# Mutating a minibinder against ClpS

The target is ClpS from Bacteroidota, an adaptor that delivers substrates to the ATP-dependent Clp protease. The binding site combines a helical surface with a neighboring strand.

Target sequence: MFIDQKTEGEVREEVISTTKDIKDLILFNDDVHTFDFVIKSLMRICSHSAEQAEQSAYIVHNNGKCTVKHGEVSKIKPMCKALTDQGLTAEVK

Starting minibinder, 65 residues: MSLEELKKIAQEMQRIHWRITLKGQKILKEMAKNGKLAKIAKKMQKELLEGHTKILEELIKIIDQ

This is the structural model for those sequences.
Amino acid sequence: MFIDQKTEGEVREEVISTTKDIKDLILFNDDVHTFDFVIKSLMRICSHSAEQAEQSAYIVHNNGKCTVKHGEVSKIKPMCKALTDQGLTAEVK
Amino acid sequence: MSLEELKKIAQEMQRIHWRITLKGQKILKEMAKNGKLAKIAKKMQKELLEGHTKILEELIKIIDQ
Repeated sequence: MFIDQKTEGEVREEVISTTKDIKDLILFNDDVHTFDFVIKSLMRICSHSAEQAEQSAYIVHNNGKCTVKHGEVSKIKPMCKALTDQGLTAEVK
Repeated sequence: MSLEELKKIAQEMQRIHWRITLKGQKILKEMAKNGKLAKIAKKMQKELLEGHTKILEELIKIIDQ
């Protein structure tokens, strides 16, 4: 009758998997948080090494912003929310 | 070359570039205490950090694969 129902399901899955939505997580400078707080947040939330977190915090402080993660939006959005829940200013772009 | 090998290379590049940037910033900060050199030292600090930031943005695309 409708062999294409299974094929349509497979096509739908394939279309979803081939339309990757790759985004950047951007951390912005603020006047509230210490370097240590930012470093620990990046290590915990974004899985930064201590050096990567230190580097990112330094760039944020001196350049106003830093890309701290790059990847699929499904992974980036929870990280962004976790950062903003800590009171940090972050965006997905 | 495997994706894991490429990520390791990018992480090593990030570490080396950051350590060079940090050392350069410390030297230029000391240079900036000299009134005759302060303006050029501060300009060099800005240029060093901006160059490092551009390199980091490309390395993250590899590291976060």

On the target, the helical surface runs from Glu51 to Asn63, mixing polar side chains with Tyr58 and Ile59, while the strand carries Thr67, Lys69 and His70. The binder meets them with two helices.

Each mutant is made from the template, meaning the best design so far. All structures here are computed, so every effect on binding is a prediction rather than a measurement.

## Q14R and E57K

Binder Gln14, in helix 1, rests against target Gln52 and Gln55; Glu57, in helix 2, grazes target Thr67. The paired substitutions sharply reduce predicted affinity, so the starting design remains the template. The mutant has no reliable modeled placement, and either mutation could be responsible.

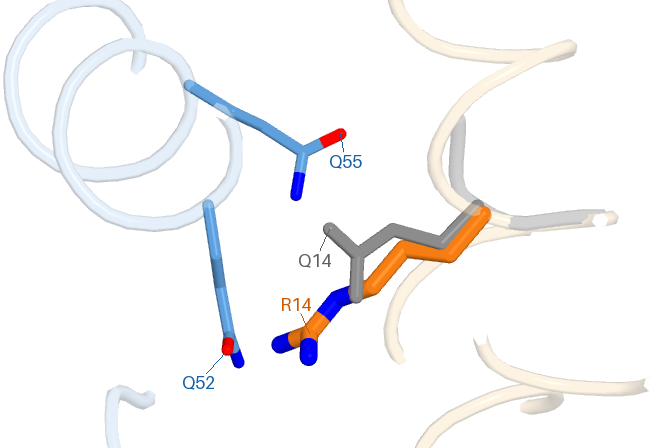
Q14R overlaid on the template's pose, with the old side chain gray, the new one orange, and target Gln52 and Gln55 blue. These views use one predicted model apiece and draw its polar contacts as dashes; only those that persist from model to model count as bonds in the text.

## D64Q

Binder Asp64, at the end of helix 2, lies against target Lys69 and His70, forming a salt bridge with the lysine and a hydrogen bond to the histidine's backbone. The D64Q variant is dropped, with far worse predicted binding. Its contacts are uncertain, but neutral glutamine cannot make that salt bridge, which may contribute.

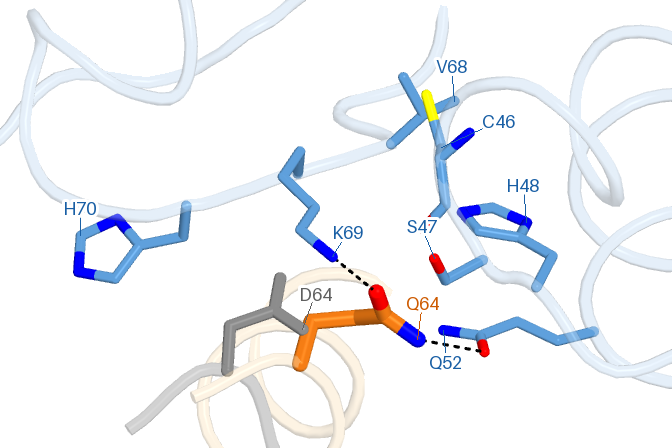
D64Q near target Val68, Lys69 and His70.

## W18Y and Q25F

In binder helix 1, Trp18 covers target Glu54, Gln55 and Tyr58, and Gln25 just brushes that tyrosine. Introducing W18Y and Q25F is expected to lower binding, so neither is kept. No dependable pose emerges; the smaller ring at position 18 may cover the patch less well.

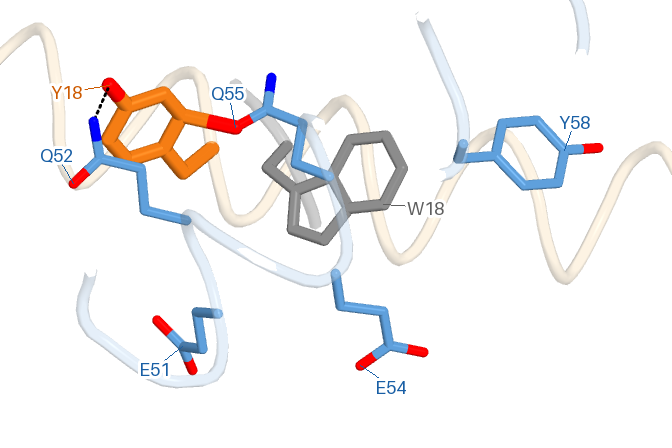
W18Y near target Glu54, Gln55 and Tyr58.

## W18Y and T53F

Here the same replacement of binder Trp18 accompanies a mutation of Thr53, which touches target Ile59 from helix 2. This mutant is predicted to be a much weaker binder than the template. Its placement is unresolved, though the steeper loss hints that phenylalanine crowds position 53.

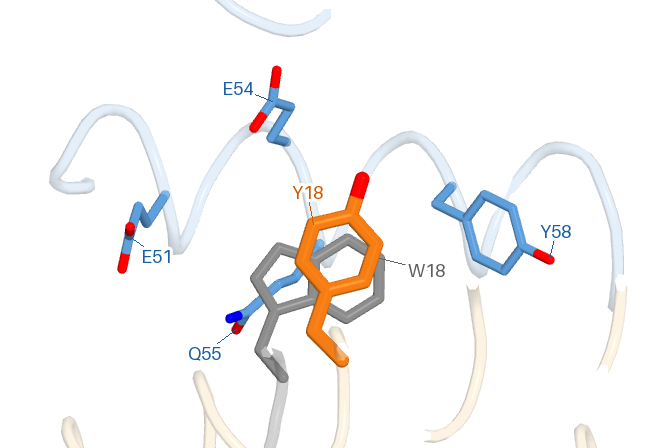
W18Y with target Glu51, Glu54, Gln55 and Tyr58.

## T53W

Binder Thr53, against target Ile59, now changes alone. The T53W substitution greatly reduces predicted affinity and is discarded. There are no trustworthy new contacts, but tryptophan is probably too large for this space.

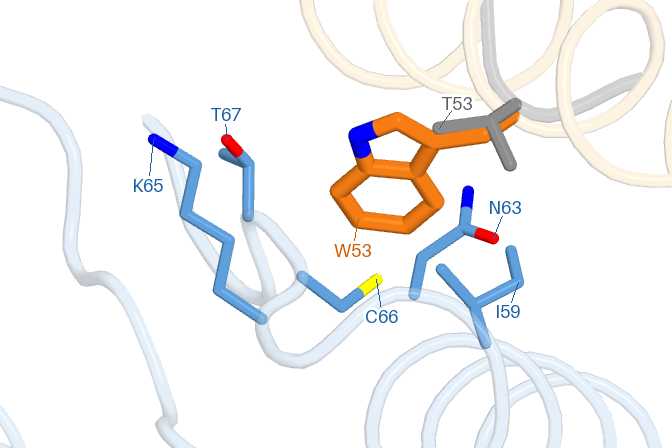
T53W overlaid on the template's pose, near target Ile59, Asn63 and Cys66.

## K61S and D64S

In binder helix 2, Lys61 leans on target His70, and Asp64 pairs with target Lys69. The double serine variant is dropped, as it is predicted to bind far worse. Its pose is uncertain; short, neutral serines plausibly give up the hold on the strand.

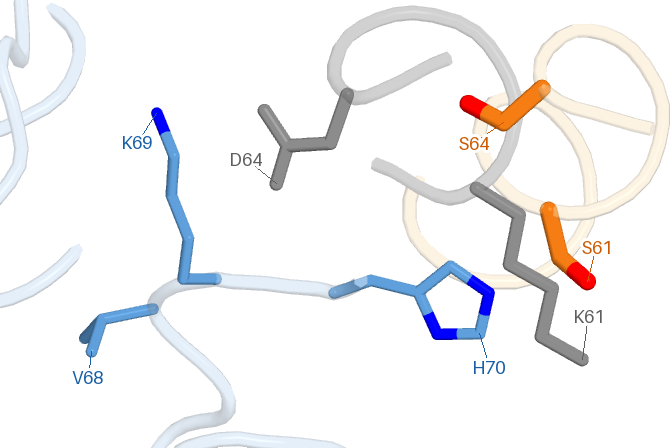
K61S and D64S overlaid on the template's pose, beside target Val68, Lys69 and His70.

## L49Y

Binder Leu49, in helix 2, nestles among target Tyr58, Ile59, Asn62 and Asn63. Introducing L49Y is expected to lower binding steeply, and the template stands. The mutant cannot be placed reliably, perhaps because a long, rigid ring fits poorly here.

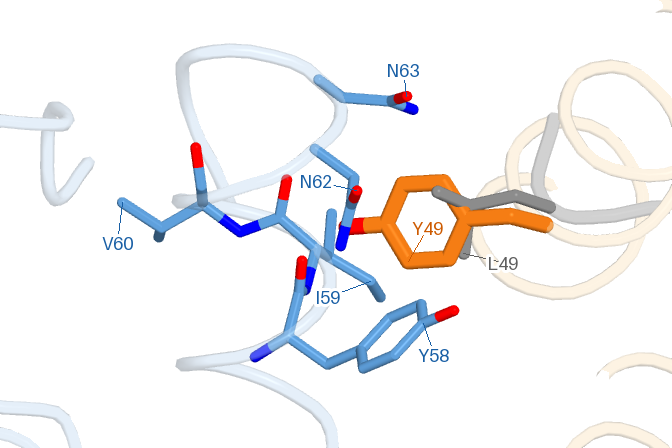
L49Y overlaid on the template's pose, among target Tyr58, Ile59, Asn62 and Asn63.

## L49N and D64H

These mutations alter both ends of the helix 2 contact surface: binder Leu49 by target Ile59, and binder Asp64 by target Lys69. The mutant is modeled as a far weaker binder, without a settled pose. Lost nonpolar packing and lost negative charge could each matter.

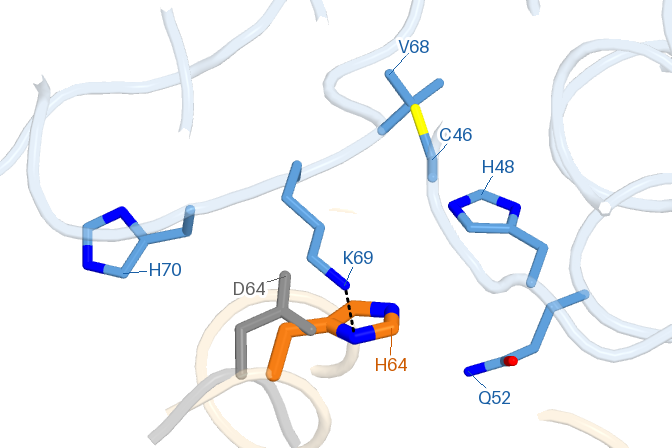
D64H near target Val68, Lys69 and His70.

## R19M and D64E

Binder Arg19, in helix 1, forms a salt bridge with target Glu51, as Asp64 does with target Lys69. Together the substitutions greatly reduce predicted affinity, leaving no clear binding geometry. Methionine cannot pair with a charge, but its share of the loss is unknown.

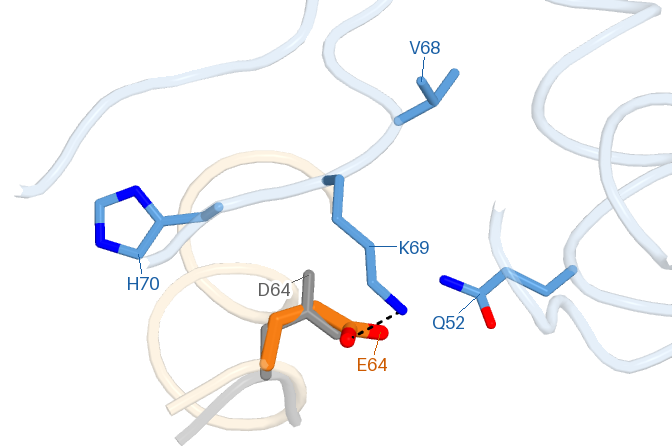
D64E with target Gln52, Val68, Lys69 and His70.

## D64E

Alone, D64E keeps the charge of binder Asp64 while lengthening the side chain that meets target Lys69 and His70. The variant is dropped: computed binding is far worse. No reliable contacts emerge, but charge alone appears insufficient. Aspartate's shorter reach may be what allows the salt bridge and backbone hydrogen bond together.

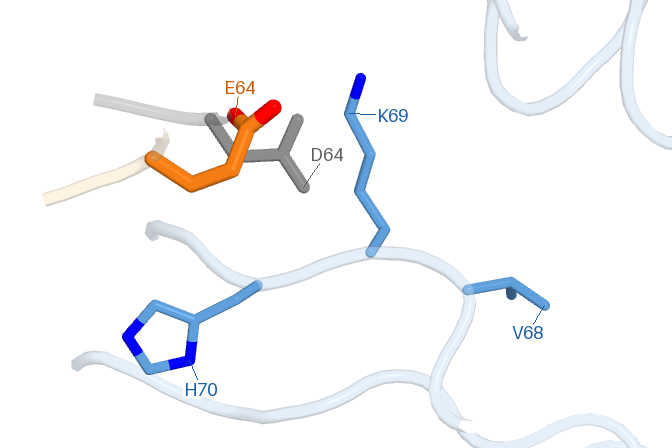
D64E beside target Val68, Lys69 and His70.

## H52L and I60E

In binder helix 2, His52 touches and hydrogen-bonds to target Gln55, while Ile60 lies along target Lys69. Introducing both mutations is predicted to lower binding severely, so neither is retained. The pose is undetermined. Although glutamate could attract lysine, nonpolar contact with the lysine's carbon chain may matter more.

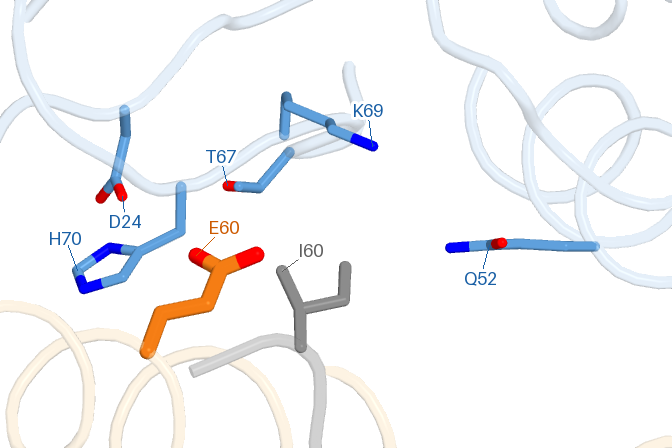
I60E overlaid on the template's pose, near target Thr67, Lys69 and His70.

## W18N and E50D

Binder Trp18 spans target Glu54, Gln55 and Tyr58; Glu50, in helix 2, scarcely reaches target Asn63. This mutant is a weaker predicted binder than the template and lacks a dependable placement. Losing the broad ring seems the likelier cause, though it is not isolated.

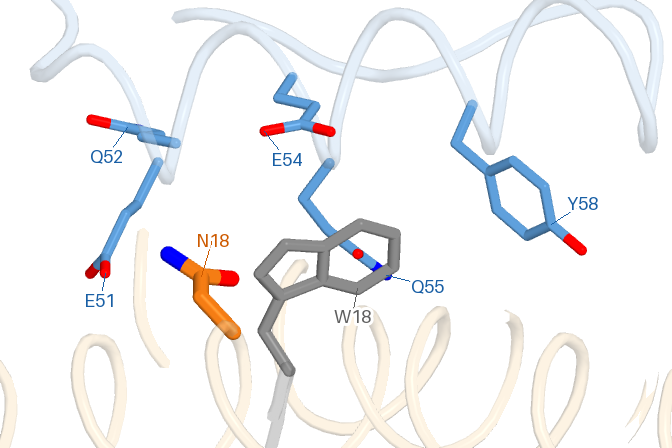
W18N near target Glu54, Gln55 and Tyr58.

## L49T and D64S

Binder Leu49 sits by target Tyr58 and Ile59, and binder Asp64 holds the target strand. These substitutions sharply reduce predicted affinity and are set aside. New contacts cannot be assigned, but both smaller side chains may fall short of their partners.

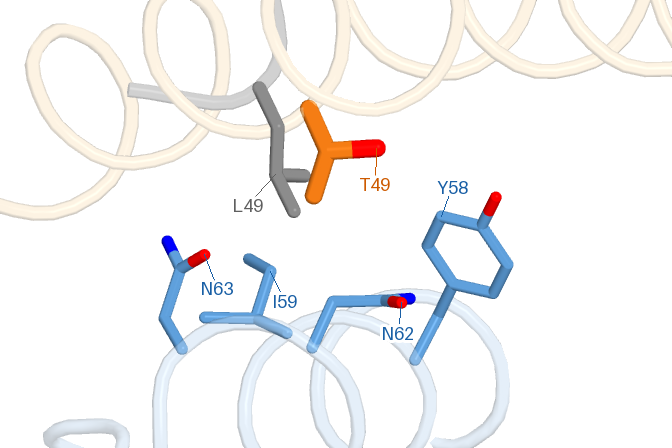
L49T among target Tyr58, Ile59, Asn62 and Asn63.

## I60D and K61Y

Binder Ile60 and Lys61 contact target Lys69 and His70, respectively. The variant is dropped, with much poorer predicted binding and no convincing pose. An acid at position 60 again looks unsuitable, although a second mutation again clouds the inference.

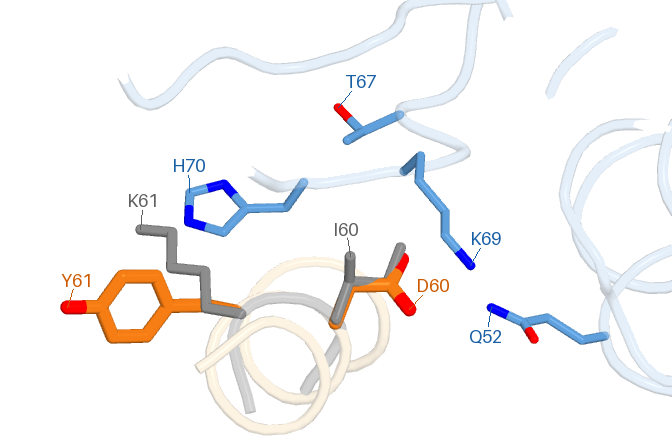
I60D and K61Y overlaid on the template's pose, near target Lys69 and His70.

## L56F

Binder Leu56, in helix 2, rests on target Gln55. Introducing L56F is predicted to raise binding greatly, and this mutant becomes the template. Phe56 keeps that contact and also reaches target Ser56, Ile59 and Cys66, probably filling space between the helical surface and the strand.

Hydrogen bonds appear elsewhere too, from binder Gln14 to target Gln52 and from binder Glu57 to the side chain and backbone of target Thr67. The ring may therefore help seat both binder helices.

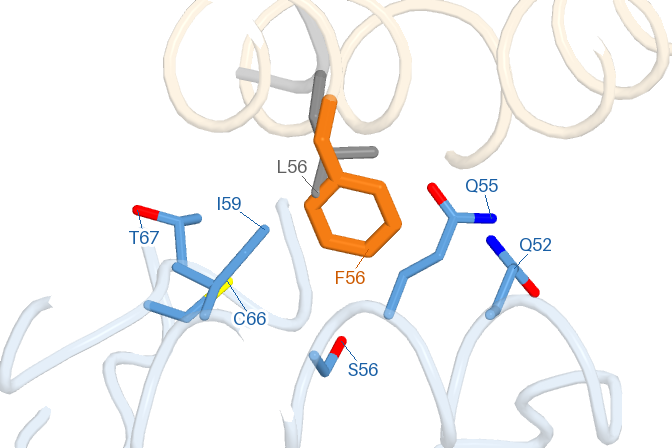
L56F among target Gln55, Ser56, Ile59 and Cys66.

## T21F and T53V

Binder Thr21, in helix 1, has no persistent target contact, while Thr53 touches target Ile59. The mutant is a stronger predicted binder than the L56F template, and both mutations carry forward. Phe21 now meets target Tyr58, and Val53 contacts target Ile59 and Asn63. Valine adds nonpolar surface without the bulk of the rings tried there earlier. Either mutation, or both, could supply the gain.

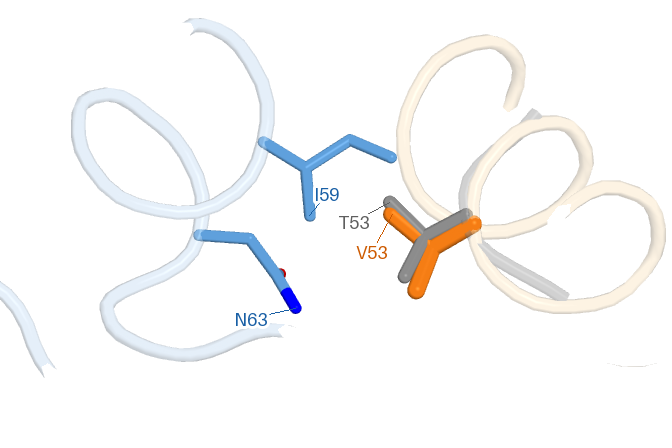
T53V beside target Ile59 and Asn63.

## G51I and H52F

In the template's helix 2, Gly51 makes no lasting target contact, while His52 hydrogen-bonds to target Gln55 and now touches target Ile59. The paired substitutions enhance predicted affinity and are kept.

Phe52 gives up the hydrogen bond and lies against both target residues; Ile51 still has no steady partner. Binder Leu49 loses contact with target Tyr58, and a backbone hydrogen bond between binder Gln14 and target Gln55, gained in the previous mutant, disappears. Aromatic packing may outweigh these losses, or replacing glycine may steady the helix.

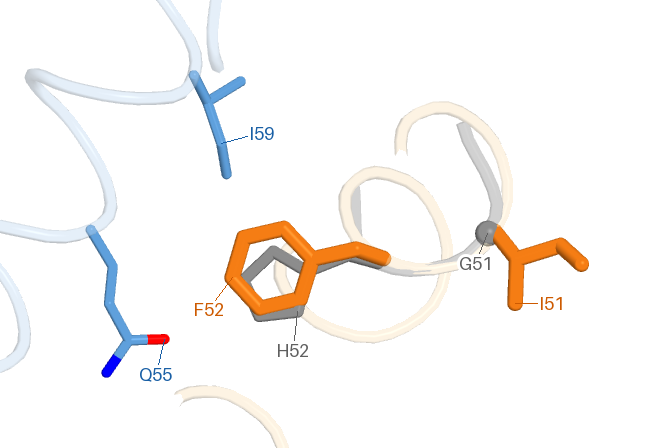
G51I and H52F with target Gln55 and Ile59.

## The resulting design

The best design carries T21F, G51I, H52F, T53V and L56F. It has a confidently modeled interface and is predicted to bind far better than the starting design.

Final sequence: MSLEELKKIAQEMQRIHWRIFLKGQKILKEMAKNGKLAKIAKKMQKELLEIFVKIFEELIKIIDQ

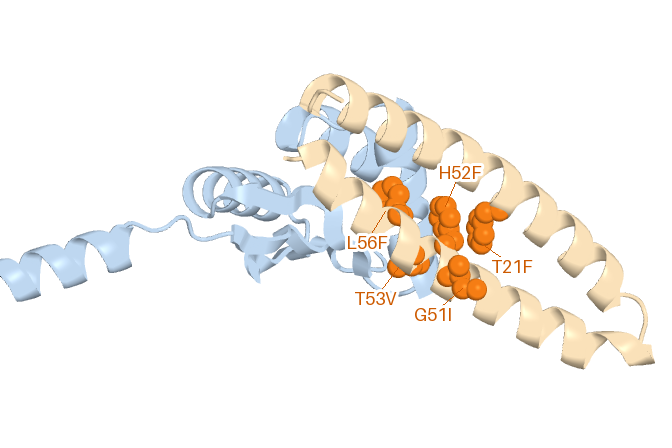
The final complex, with the target pale blue, the binder pale orange, and side chains that differ from the start as orange spheres.

## What ClpS wants from a binder

The predictions favor an aromatic, nonpolar center over target Gln55, Tyr58 and Ile59. Binder Phe56 has the clearest support, since it is tested alone. Trp18, Phe21, Phe52 and compact Val53 complete this surface, with Leu49 at its edge, though the evidence for the first four comes from paired mutations.

Around that center, the models favor closely matched polar groups, especially binder Asp64 against target Lys69 and His70, flanked by binder Ile60 and Lys61. In the final model, binder Gln14 and Glu57 hydrogen-bond to target Gln52 and Thr67, respectively, and binder Arg15 forms a salt bridge with target Glu51.

The predictions argue against large rings at binder positions 49 and 53, and against replacing Asp64, even with glutamate. More tentatively, they disfavor shrinking Trp18, placing an acid at position 60, or making positions 14 and 57 both positive.